Scientist: The target is a DUF551 domain-containing protein, with this sequence: MSKKRYLEAEMLKEFLRMGMKVGHIHTLRDVENYIDTQPEATPQEVAGQCWRNSKYDPPTEADADRLGRIIVWGAAVKHVDITYWENAIFHPVDVPFWMPLPVAPEEKAE

The starting design is a 74-residue minibinder: DPEIEALVRQMSPENQRLMREVIRVFRANDVLRGDIRIHAAAVIREGDPREVLRRIARLLPRLRELIIREFLGR

The two are predicted to dock like this:
């Protein structure tokens, strides 16, 4: 429980399938060894969990929700805010970092 | 919103009067508070709220008609 390690899931699955196909994986210990030797996910693979730089990695409309909203870091106020994705493109000094809003939770009956 | 008020207080007295009217109009039209904070910060940095409004109207379609109608129609 002392730290988290993030792995790219589809590549890990492919390595496990291939290891089983060629006979390298037979036991739980084999699976653990394969997992332990996998490279950690790249920053691009975890970008939905990290701030993106507005200057070098600006948002597009697809990164925003259907109302055009994203999560931003407000440089002037020094805290998180919600604004329209265009502001990260046109005001990168004021919005130096951004990330997509999380996917909506499953809707329940009211 | 105390943060928006704190930003407005950093402006010249003339710009404060215009920006309070801008904020009133934006809130009445459901503009996000985060969007208002970003534009207020731009006014502080640039010193010209009318030029900031012109740029918003040019670049942000969702606010264009509101800004032209309320602040730029001369």
């Amino acid at each position: 429980m002392s730290k988290k390690r993030y792995l790219e899931a589809e590549m890990l699955k492919e390595f496990l399938r291939m290891g089983m196909k060629v006979g390298h994986i037979h036991t739980l210990r084999d699976v653990e060894n394969y997992i332990d030797t996998q490279p950690e996910a790249t920053p691009q693979e975890v970008a939905g969990q990290c701030w993106r730089n507005s200057k070098y990695d600006p948002p597009t409309e697809a990164d925003a929700d259907r109302l055009g909203r994203i999560i931003v870091w407000g440089a002037a106020v020094k805290h998180v805010d919600i604004t329209y994705w265009e502001n990260a493109i046109f005001h990168p000094v004021d919005v130096p970092f951004w990330m997509p809003l999380p996917v909506a939770p499953e809707e329940k009956a009211e | 919103d105390p943060e928006i008020e704190a930003l407005v207080r950093q402006m010249s007295p003339e710009n404060q009067r215009l920006m309070r009217e801008v904020i009133r109009v934006f809130r009445a039209n459901d503009v996000l508070r985060g969007d208002i904070r970003i534009h207020a910060a731009a006014v502080i940095r640039e010193g010209d709220p009318r030029e900031v409004l012109r740029r918003i109207a040019r670049l942000l379609p969702r606010l264009r008609e509101l800004i032209i109608r309320e602040f730029l129609g001369r």

What is the site like?

Colleague: It includes target strand residues His79 and Asp81 through Tyr84, a helix bearing Glu86, Asn87 and Phe90, and loops carrying Ala76, Val77, His91, Asp94 and Val95. Every structure and binding effect we discuss is computed, not measured.

Scientist: Binder Asp35, in helix 3, hydrogen-bonds to target Thr83 and Asn87 and rests against Tyr84. Should Asp35→Ser be considered a gain-of-binding variant?

Colleague: Yes, it gains predicted binding and becomes the incumbent, the best design so far, on which further substitutions are made. Serine keeps all three partners, reaching Thr83 through a backbone hydrogen bond. Binder Leu32 adds a backbone hydrogen bond to target Tyr84, so the smaller side chain may let the neighboring loop settle.

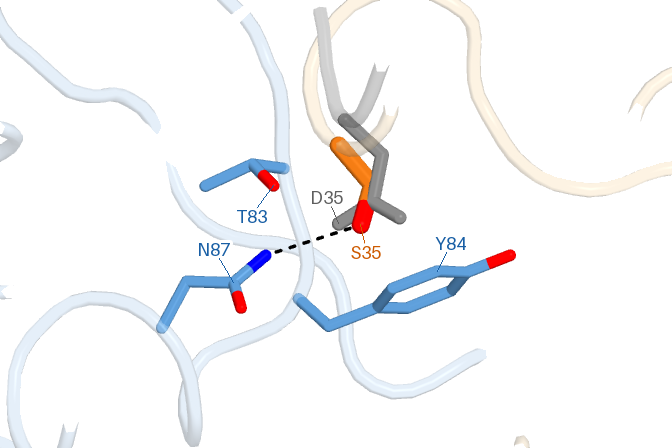
Asp35→Ser, with the old side chain gray, the new one orange, and target Thr83, Tyr84 and Asn87 blue. In every panel, a dashed line is a polar contact in that particular model; the text counts only contacts that most of the models share.

Scientist: In the binder's loops, Leu32 touches target Arg69, Thr83 and Tyr84, while Leu60 touches target Glu86 and Phe90. True or false: Leu32→Pro with Leu60→Pro would boost affinity.

Colleague: True, predicted affinity goes up, and both are carried forward. Pro32 keeps Arg69 and Tyr84 but loses Thr83 and the backbone bond. Pro60 adds target Asn87, which also gains a hydrogen bond from binder His39, and binder Val31 meets target Tyr84. Proline may stiffen these loops usefully, though neither substitution can be credited alone.

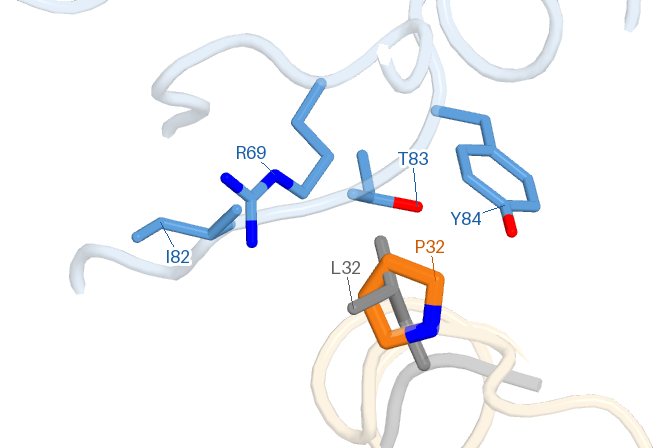
Leu32→Pro beside target Arg69, Ile82, Thr83 and Tyr84.

Scientist: In helix 3, binder Gly34 shares a backbone-to-backbone hydrogen bond with target Ile82, and binder Arg45 forms a salt bridge with target Asp94. Describe the change in predicted affinity from Gly34→Gln with Arg45→Ala.

Colleague: Predicted affinity falls sharply, and no reliable bound arrangement emerges. Glutamine may crowd the close backbone approach that glycine permits, while alanine cannot pair with a charge. Either could be responsible.

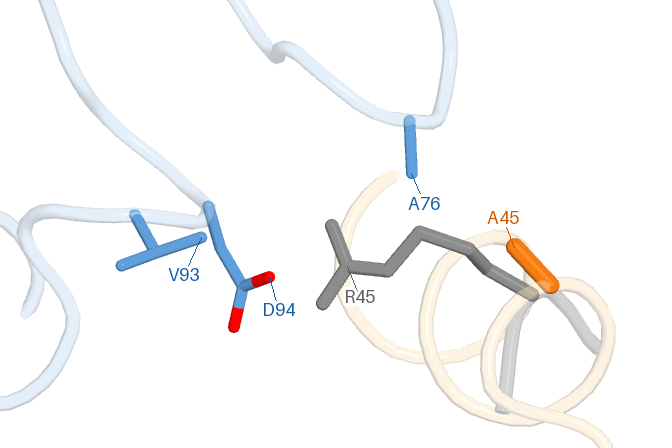
Arg45→Ala, overlaid on the earlier pose, with target Ala76, Val93 and Asp94.

Scientist: Binder Arg37 pairs with target Asp81. Binder Arg62, in helix 5, pairs with target Glu86 and leans on Tyr84. If the incumbent acquires Arg37→Tyr and Arg62→His, which way would binding move?

Colleague: Steeply downward, the prediction says, with no convincing placement of the binder. Neither replacement offers a dependable positive charge, so losing two salt bridges is a plausible cause.

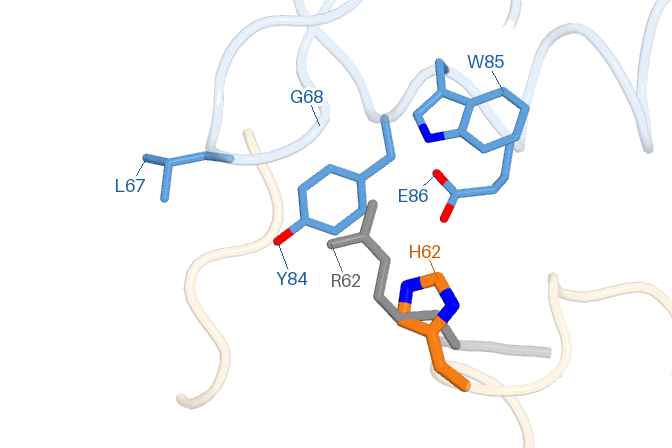
Arg62→His, overlaid on the earlier pose, with target Leu67, Gly68, Tyr84, Trp85 and Glu86.

Scientist: Binder Ser35 hydrogen-bonds to target Thr83 and Asn87, and binder Pro60 lies against target Glu86, Asn87 and Phe90. Any binding penalty from Ser35→Ala with Pro60→Phe?

Colleague: Essentially none is predicted, and no bonus either, so the incumbent stays. The binder sits differently, with Ala35 grazing target His91 and Phe60 meeting target Asn87, His91 and Asp94. The ring's new contacts may offset the lost hydrogen bonds.

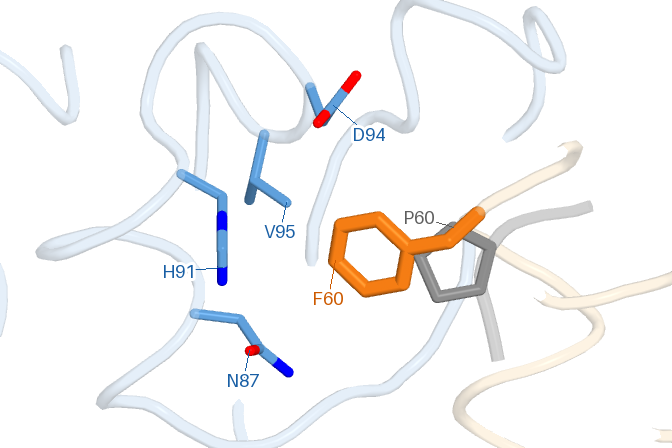
Pro60→Phe, with the old binder overlaid on the new pose, near target Asn87, His91, Asp94 and Val95.

Scientist: Binder Glu3, in helix 1, rests on target His79 and hydrogen-bonds to it. Tag Glu3→Ala as better, worse or tie.

Colleague: Worse, by a wide predicted margin, and the binder has no dependable position. Alanine lacks both the reach and the carboxylate for that bond, which suggests the histidine is an important anchor.

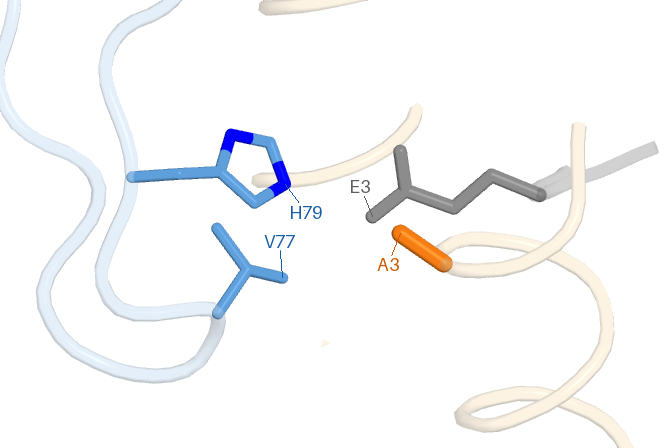
Glu3→Ala beside target Val77 and His79.

Scientist: Binder loop residue Asp30 only brushes target Tyr84, and binder Arg45 pairs with target Asp94. Does Asp30→Leu with Arg45→Ala count as a gain-of-binding variant?

Colleague: No, it loses much of its predicted binding and yields no trustworthy complex. The missing salt bridge may matter, but Arg45→Ala again has company, and a greasy side chain in place of Asp30 could be costly too.

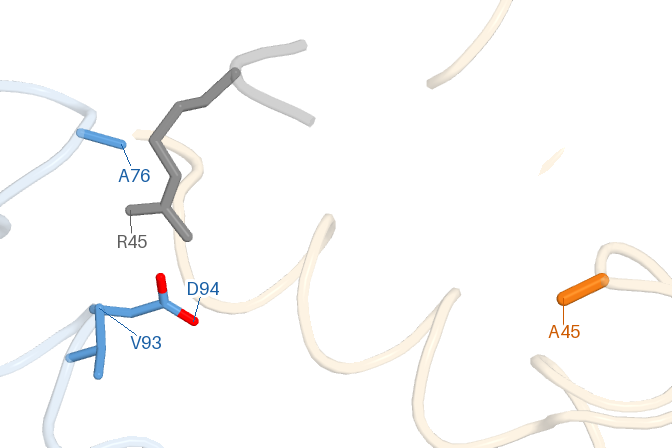
Arg45→Ala near target Ala76, Val93 and Asp94, superimposed on the earlier pose.

Scientist: Binder Gly34 has that backbone bond to target Ile82. True or false: Gly34→Tyr alone would boost affinity.

Colleague: False; predicted affinity goes far down, and the docking is uncertain. Where two backbones come this close, there is probably little room for a side chain, which also fits the glutamine design.

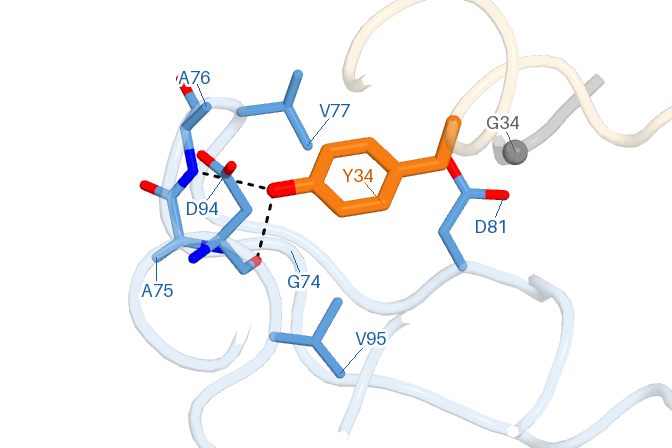
Gly34→Tyr among target Gly74 through Val77, Asp81, Asp94 and Val95.

Scientist: Binder Pro60 contacts target Glu86, Asn87 and Phe90. How does predicted affinity change with Pro60→Met?

Colleague: It falls. The binder shifts, and Met60 retains only Asn87. Binder Val31 leaves target Tyr84, and binder Ser35 and His39 lose their bonds to target Thr83 and Asn87, respectively. Phenylalanine here also comes with a changed pose, so compact proline may help set the orientation.

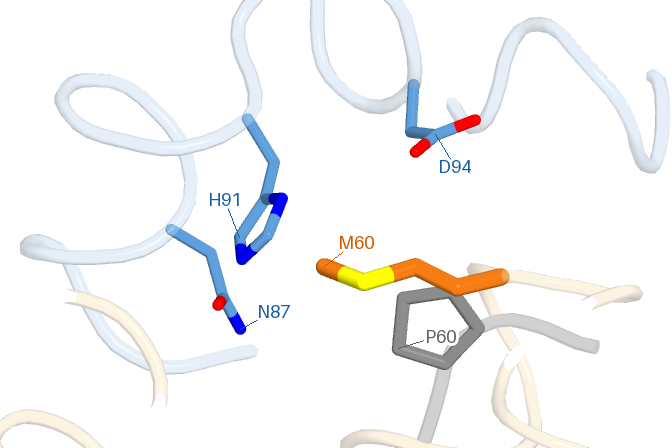
Pro60→Met, with the old binder overlaid on the new pose, near target Asn87, His91 and Asp94.

Scientist: Binder Val31 touches target Tyr84, and binder Ile38, in helix 3, nestles against target Thr83 and Val95. Suppose the incumbent acquires Val31→Met and Ile38→Asp. Where would binding move?

Colleague: Far downward, most likely, with no clear binding mode predicted. Aspartate would put a charge on a partly nonpolar patch near target Asp94, although the longer methionine could also interfere.

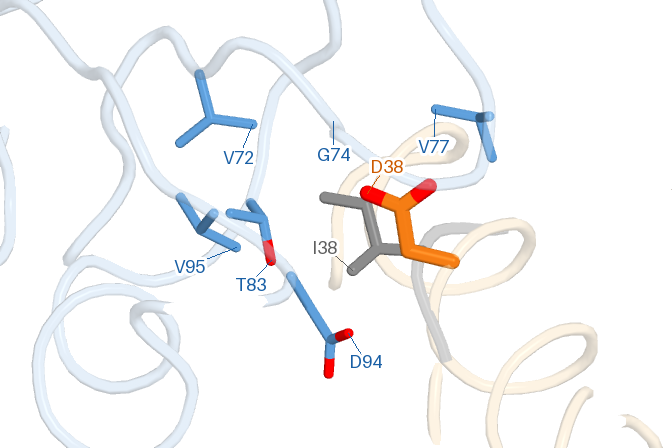
Ile38→Asp, overlaid on the earlier pose, with target Val72, Gly74, Val77, Thr83, Asp94 and Val95.

Scientist: Binder Ile38 has those same contacts, and binder Arg55, in helix 4, forms a salt bridge with target Asp94. Any penalty from Ile38→Phe with Arg55→Ala?

Colleague: Yes, a heavy predicted penalty, and the binder cannot be placed reliably. The ring may be too bulky, the salt bridge may be needed, or both.

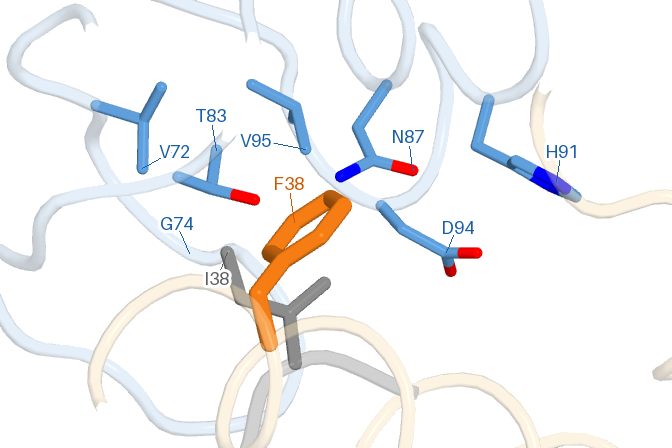
Ile38→Phe, overlaid on the earlier pose, with target residues including Thr83, His91, Asp94 and Val95.

Scientist: Binder Ser35 bonds to target Thr83 and Asn87, while binder Glu65, in helix 5, has no lasting target contact. Is Ser35→Asn with Glu65→Asp better, worse or a tie?

Colleague: Better in predicted binding, making it the incumbent. Asn35 fits against target Thr83 and Tyr84 and hydrogen-bonds to Asn87 and the Tyr84 backbone. Asp65 still has no steady partner, and binder Ile38 loses its packing with target Thr83 and Val95. The amide's longer reach may help, but its effect is not isolated.

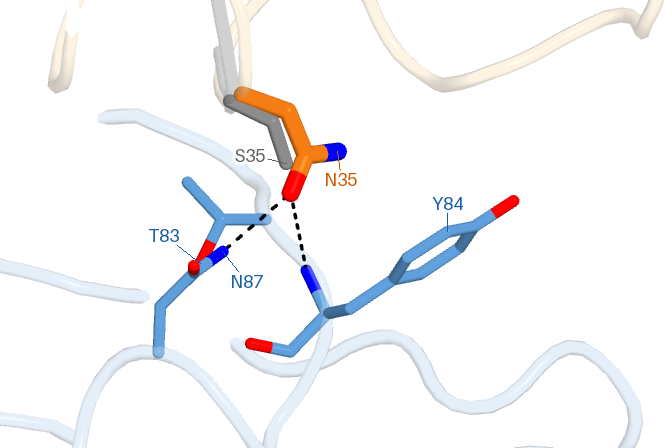
Ser35→Asn beside target Thr83, Tyr84 and Asn87.

Scientist: Binder Glu3 holds target His79, and binder Pro61, in helix 5, sits against target Phe90. Should Glu3→Leu with Pro61→Ile be considered a gain?

Colleague: No, it loses predicted binding badly. Leu3 finds no stable contact, and Ile61 meets target Glu86 instead. Binder Ile38 regains its packing, but binder Asn35 loses target Thr83 and the Tyr84 backbone bond, and binder Ala41 leaves target Ala76. Losing the His79 bond is a likely contributor, given Glu3→Ala.

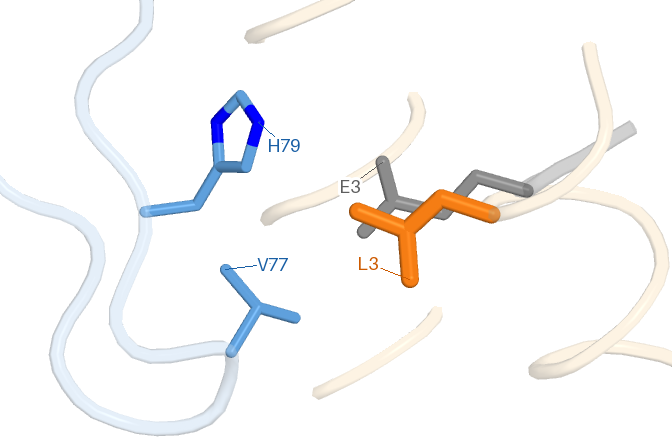
Glu3→Leu beside target Val77 and His79.

Scientist: Binder Asp30 just skims target Tyr84. True or false: Asp30→Gly would raise affinity.

Colleague: False; computed affinity drops steeply. Gly30 has no consistent contact, and binder Asn35 loses its bond to the target Tyr84 backbone. The contacts hardly explain so large a drop; perhaps glycine loosens the loop.

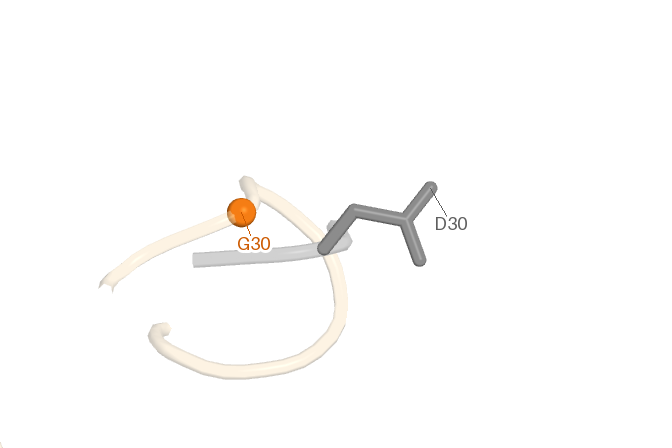
Asp30→Gly, with the old binder overlaid on the new pose and no target residue close enough to draw.

Scientist: Binder Asn35 engages target Thr83, Tyr84 and Asn87, while binder Ile44, also in helix 3, has no regular target partner. Describe the effect of Asn35→Asp with Ile44→Val.

Colleague: Predicted affinity rises, and this becomes the incumbent. Asp35 makes the same contacts as asparagine and Val44 gains none, so contacts do not explain the rise. Aspartate is the starting residue that serine outperforms earlier. Its value may depend on the changed surroundings, or valine may supply the gain.

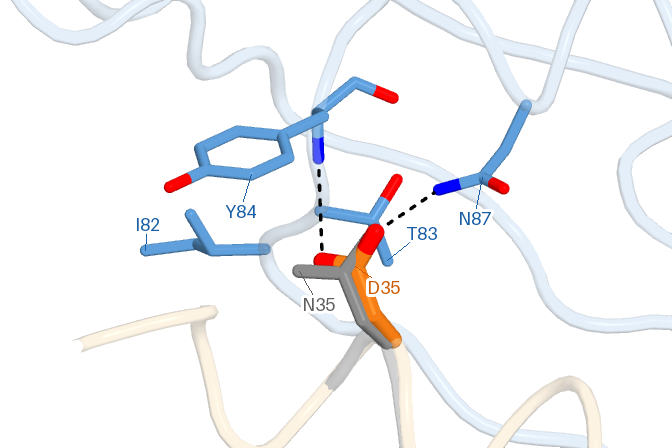
Asn35→Asp beside target Ile82, Thr83, Tyr84 and Asn87.

Scientist: Binder Arg55 now hydrogen-bonds to target His91 besides pairing with Asp94. If the incumbent takes on Arg55→Lys, which direction would binding go?

Colleague: Sharply downward in the prediction, with no settled arrangement. Lysine preserves the charge, so arginine's reach and its broad, hydrogen-bonding guanidinium group are probably what count.

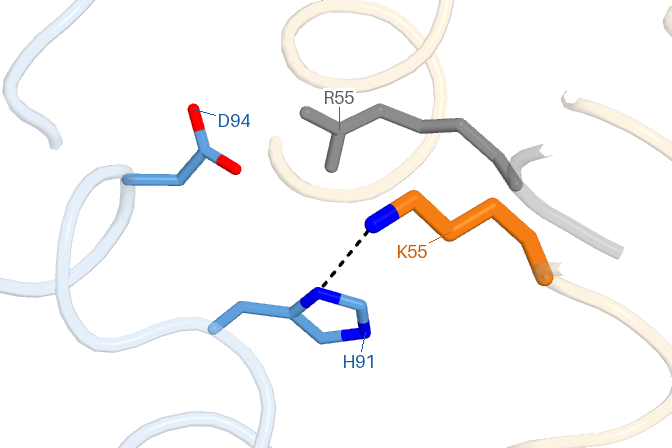
Arg55→Lys beside target His91 and Asp94.

Scientist: Binder Asp35 bonds to target Asn87 and the Tyr84 backbone. Binder His39 also bonds to target Asn87 and touches His91. Any penalty from Asp35→Ile with His39→Ser?

Colleague: Yes, a large one is predicted, and the bound geometry is unresolved. Isoleucine's side chain cannot hydrogen-bond and serine may be too short, so both links to Asn87 could be lost together.

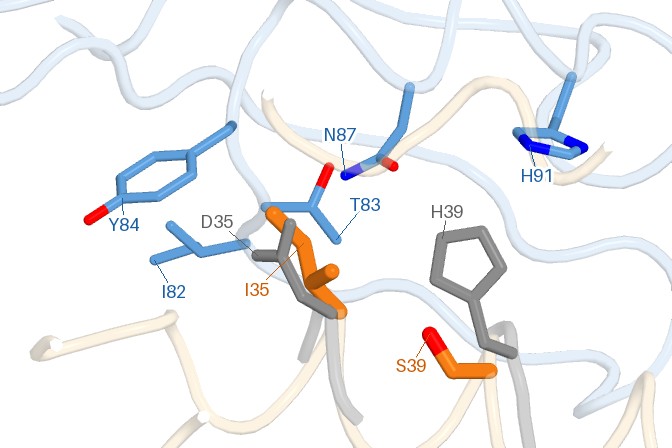
Asp35→Ile and His39→Ser, overlaid on the earlier pose, with target Ile82, Thr83, Tyr84, Asn87 and His91.

Scientist: Binder Ile38 now only grazes several target residues, including Thr83 and Val95. Binder Arg58, in helix 4, has a backbone hydrogen bond to target His91. Tag Ile38→Tyr with Arg58→Asp: better, worse or tie.

Colleague: Much worse in modelled binding, with no credible docking. Tyrosine may not fit. Aspartate could still make a backbone bond, but its negative charge may be unwelcome near target Asp94.

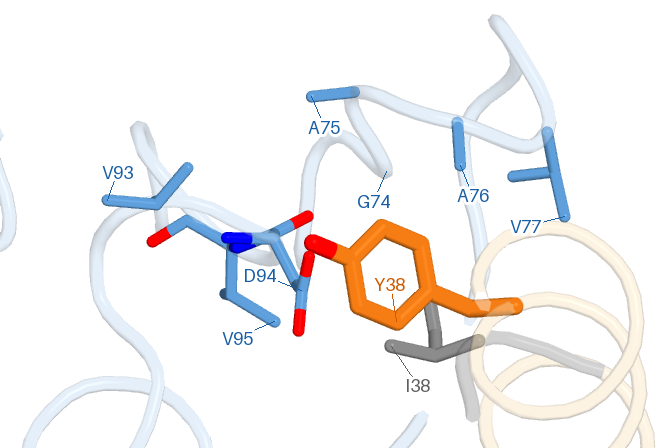
Ile38→Tyr, overlaid on the earlier pose, with target Gly74 through Val77 and Val93 through Val95.

Scientist: Binder Ala41, in helix 3, tucks against target Ala76 and Val77, and binder Arg62 engages target Tyr84 and Glu86. Is Ala41→Leu with Arg62→Lys a gain-of-binding variant?

Colleague: No, it loses a great deal of predicted binding, and its placement is unreliable. Leucine may crowd the target loop, while lysine may not reproduce arginine's combination of ring packing and charge pairing. Their effects cannot be separated.

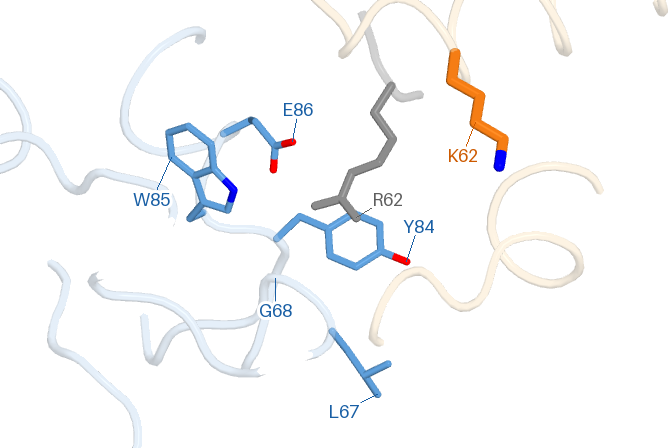
Arg62→Lys, overlaid on the earlier pose, with target Leu67, Gly68, Tyr84, Trp85 and Glu86.

Scientist: Which design is best overall?

Colleague: The one carrying Leu32→Pro, Ile44→Val, Leu60→Pro and Glu65→Asp, with position 35 back at aspartate. It is predicted to bind far better than the start, with a confidently modelled interface. Its sequence is: DPEIEALVRQMSPENQRLMREVIRVFRANDVPRGDIRIHAAAVVREGDPREVLRRIARLPPRLRDLIIREFLGR

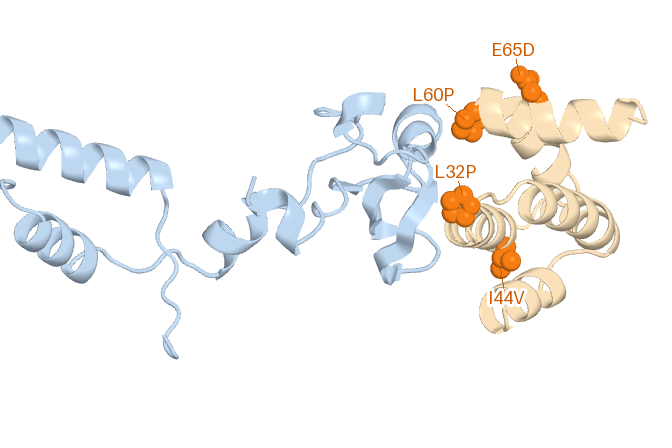
The final complex, with the target pale blue, the binder pale orange, and side chains that differ from the start as orange spheres.

Scientist: What does this target want from a binder?

Colleague: The predictions favor polar anchors around a well-covered target Tyr84, which binder Val31, Pro32, Asp35, Arg62 and Leu63 all touch. Binder Glu3 bonds to target His79, and binder Arg37, Arg55 and Arg62 pair with target Asp81, Asp94 and Glu86, respectively. Single substitutions support Glu3 and Arg55 most directly, and at 55 even lysine falls short.

They also favor a small hydrogen-bonding residue at binder position 35, working with His39 on target Asn87, along with glycine at 34, aspartate at 30, and prolines at 32, 60 and 61, the latter two against target Phe90. They disfavor bulk at binder position 34, glycine at 30 and methionine at 60. Aspartate or aromatic rings at 38, leucine at 41 and removing the arginines at 45 or 58 also look best avoided, though that evidence comes only from paired substitutions.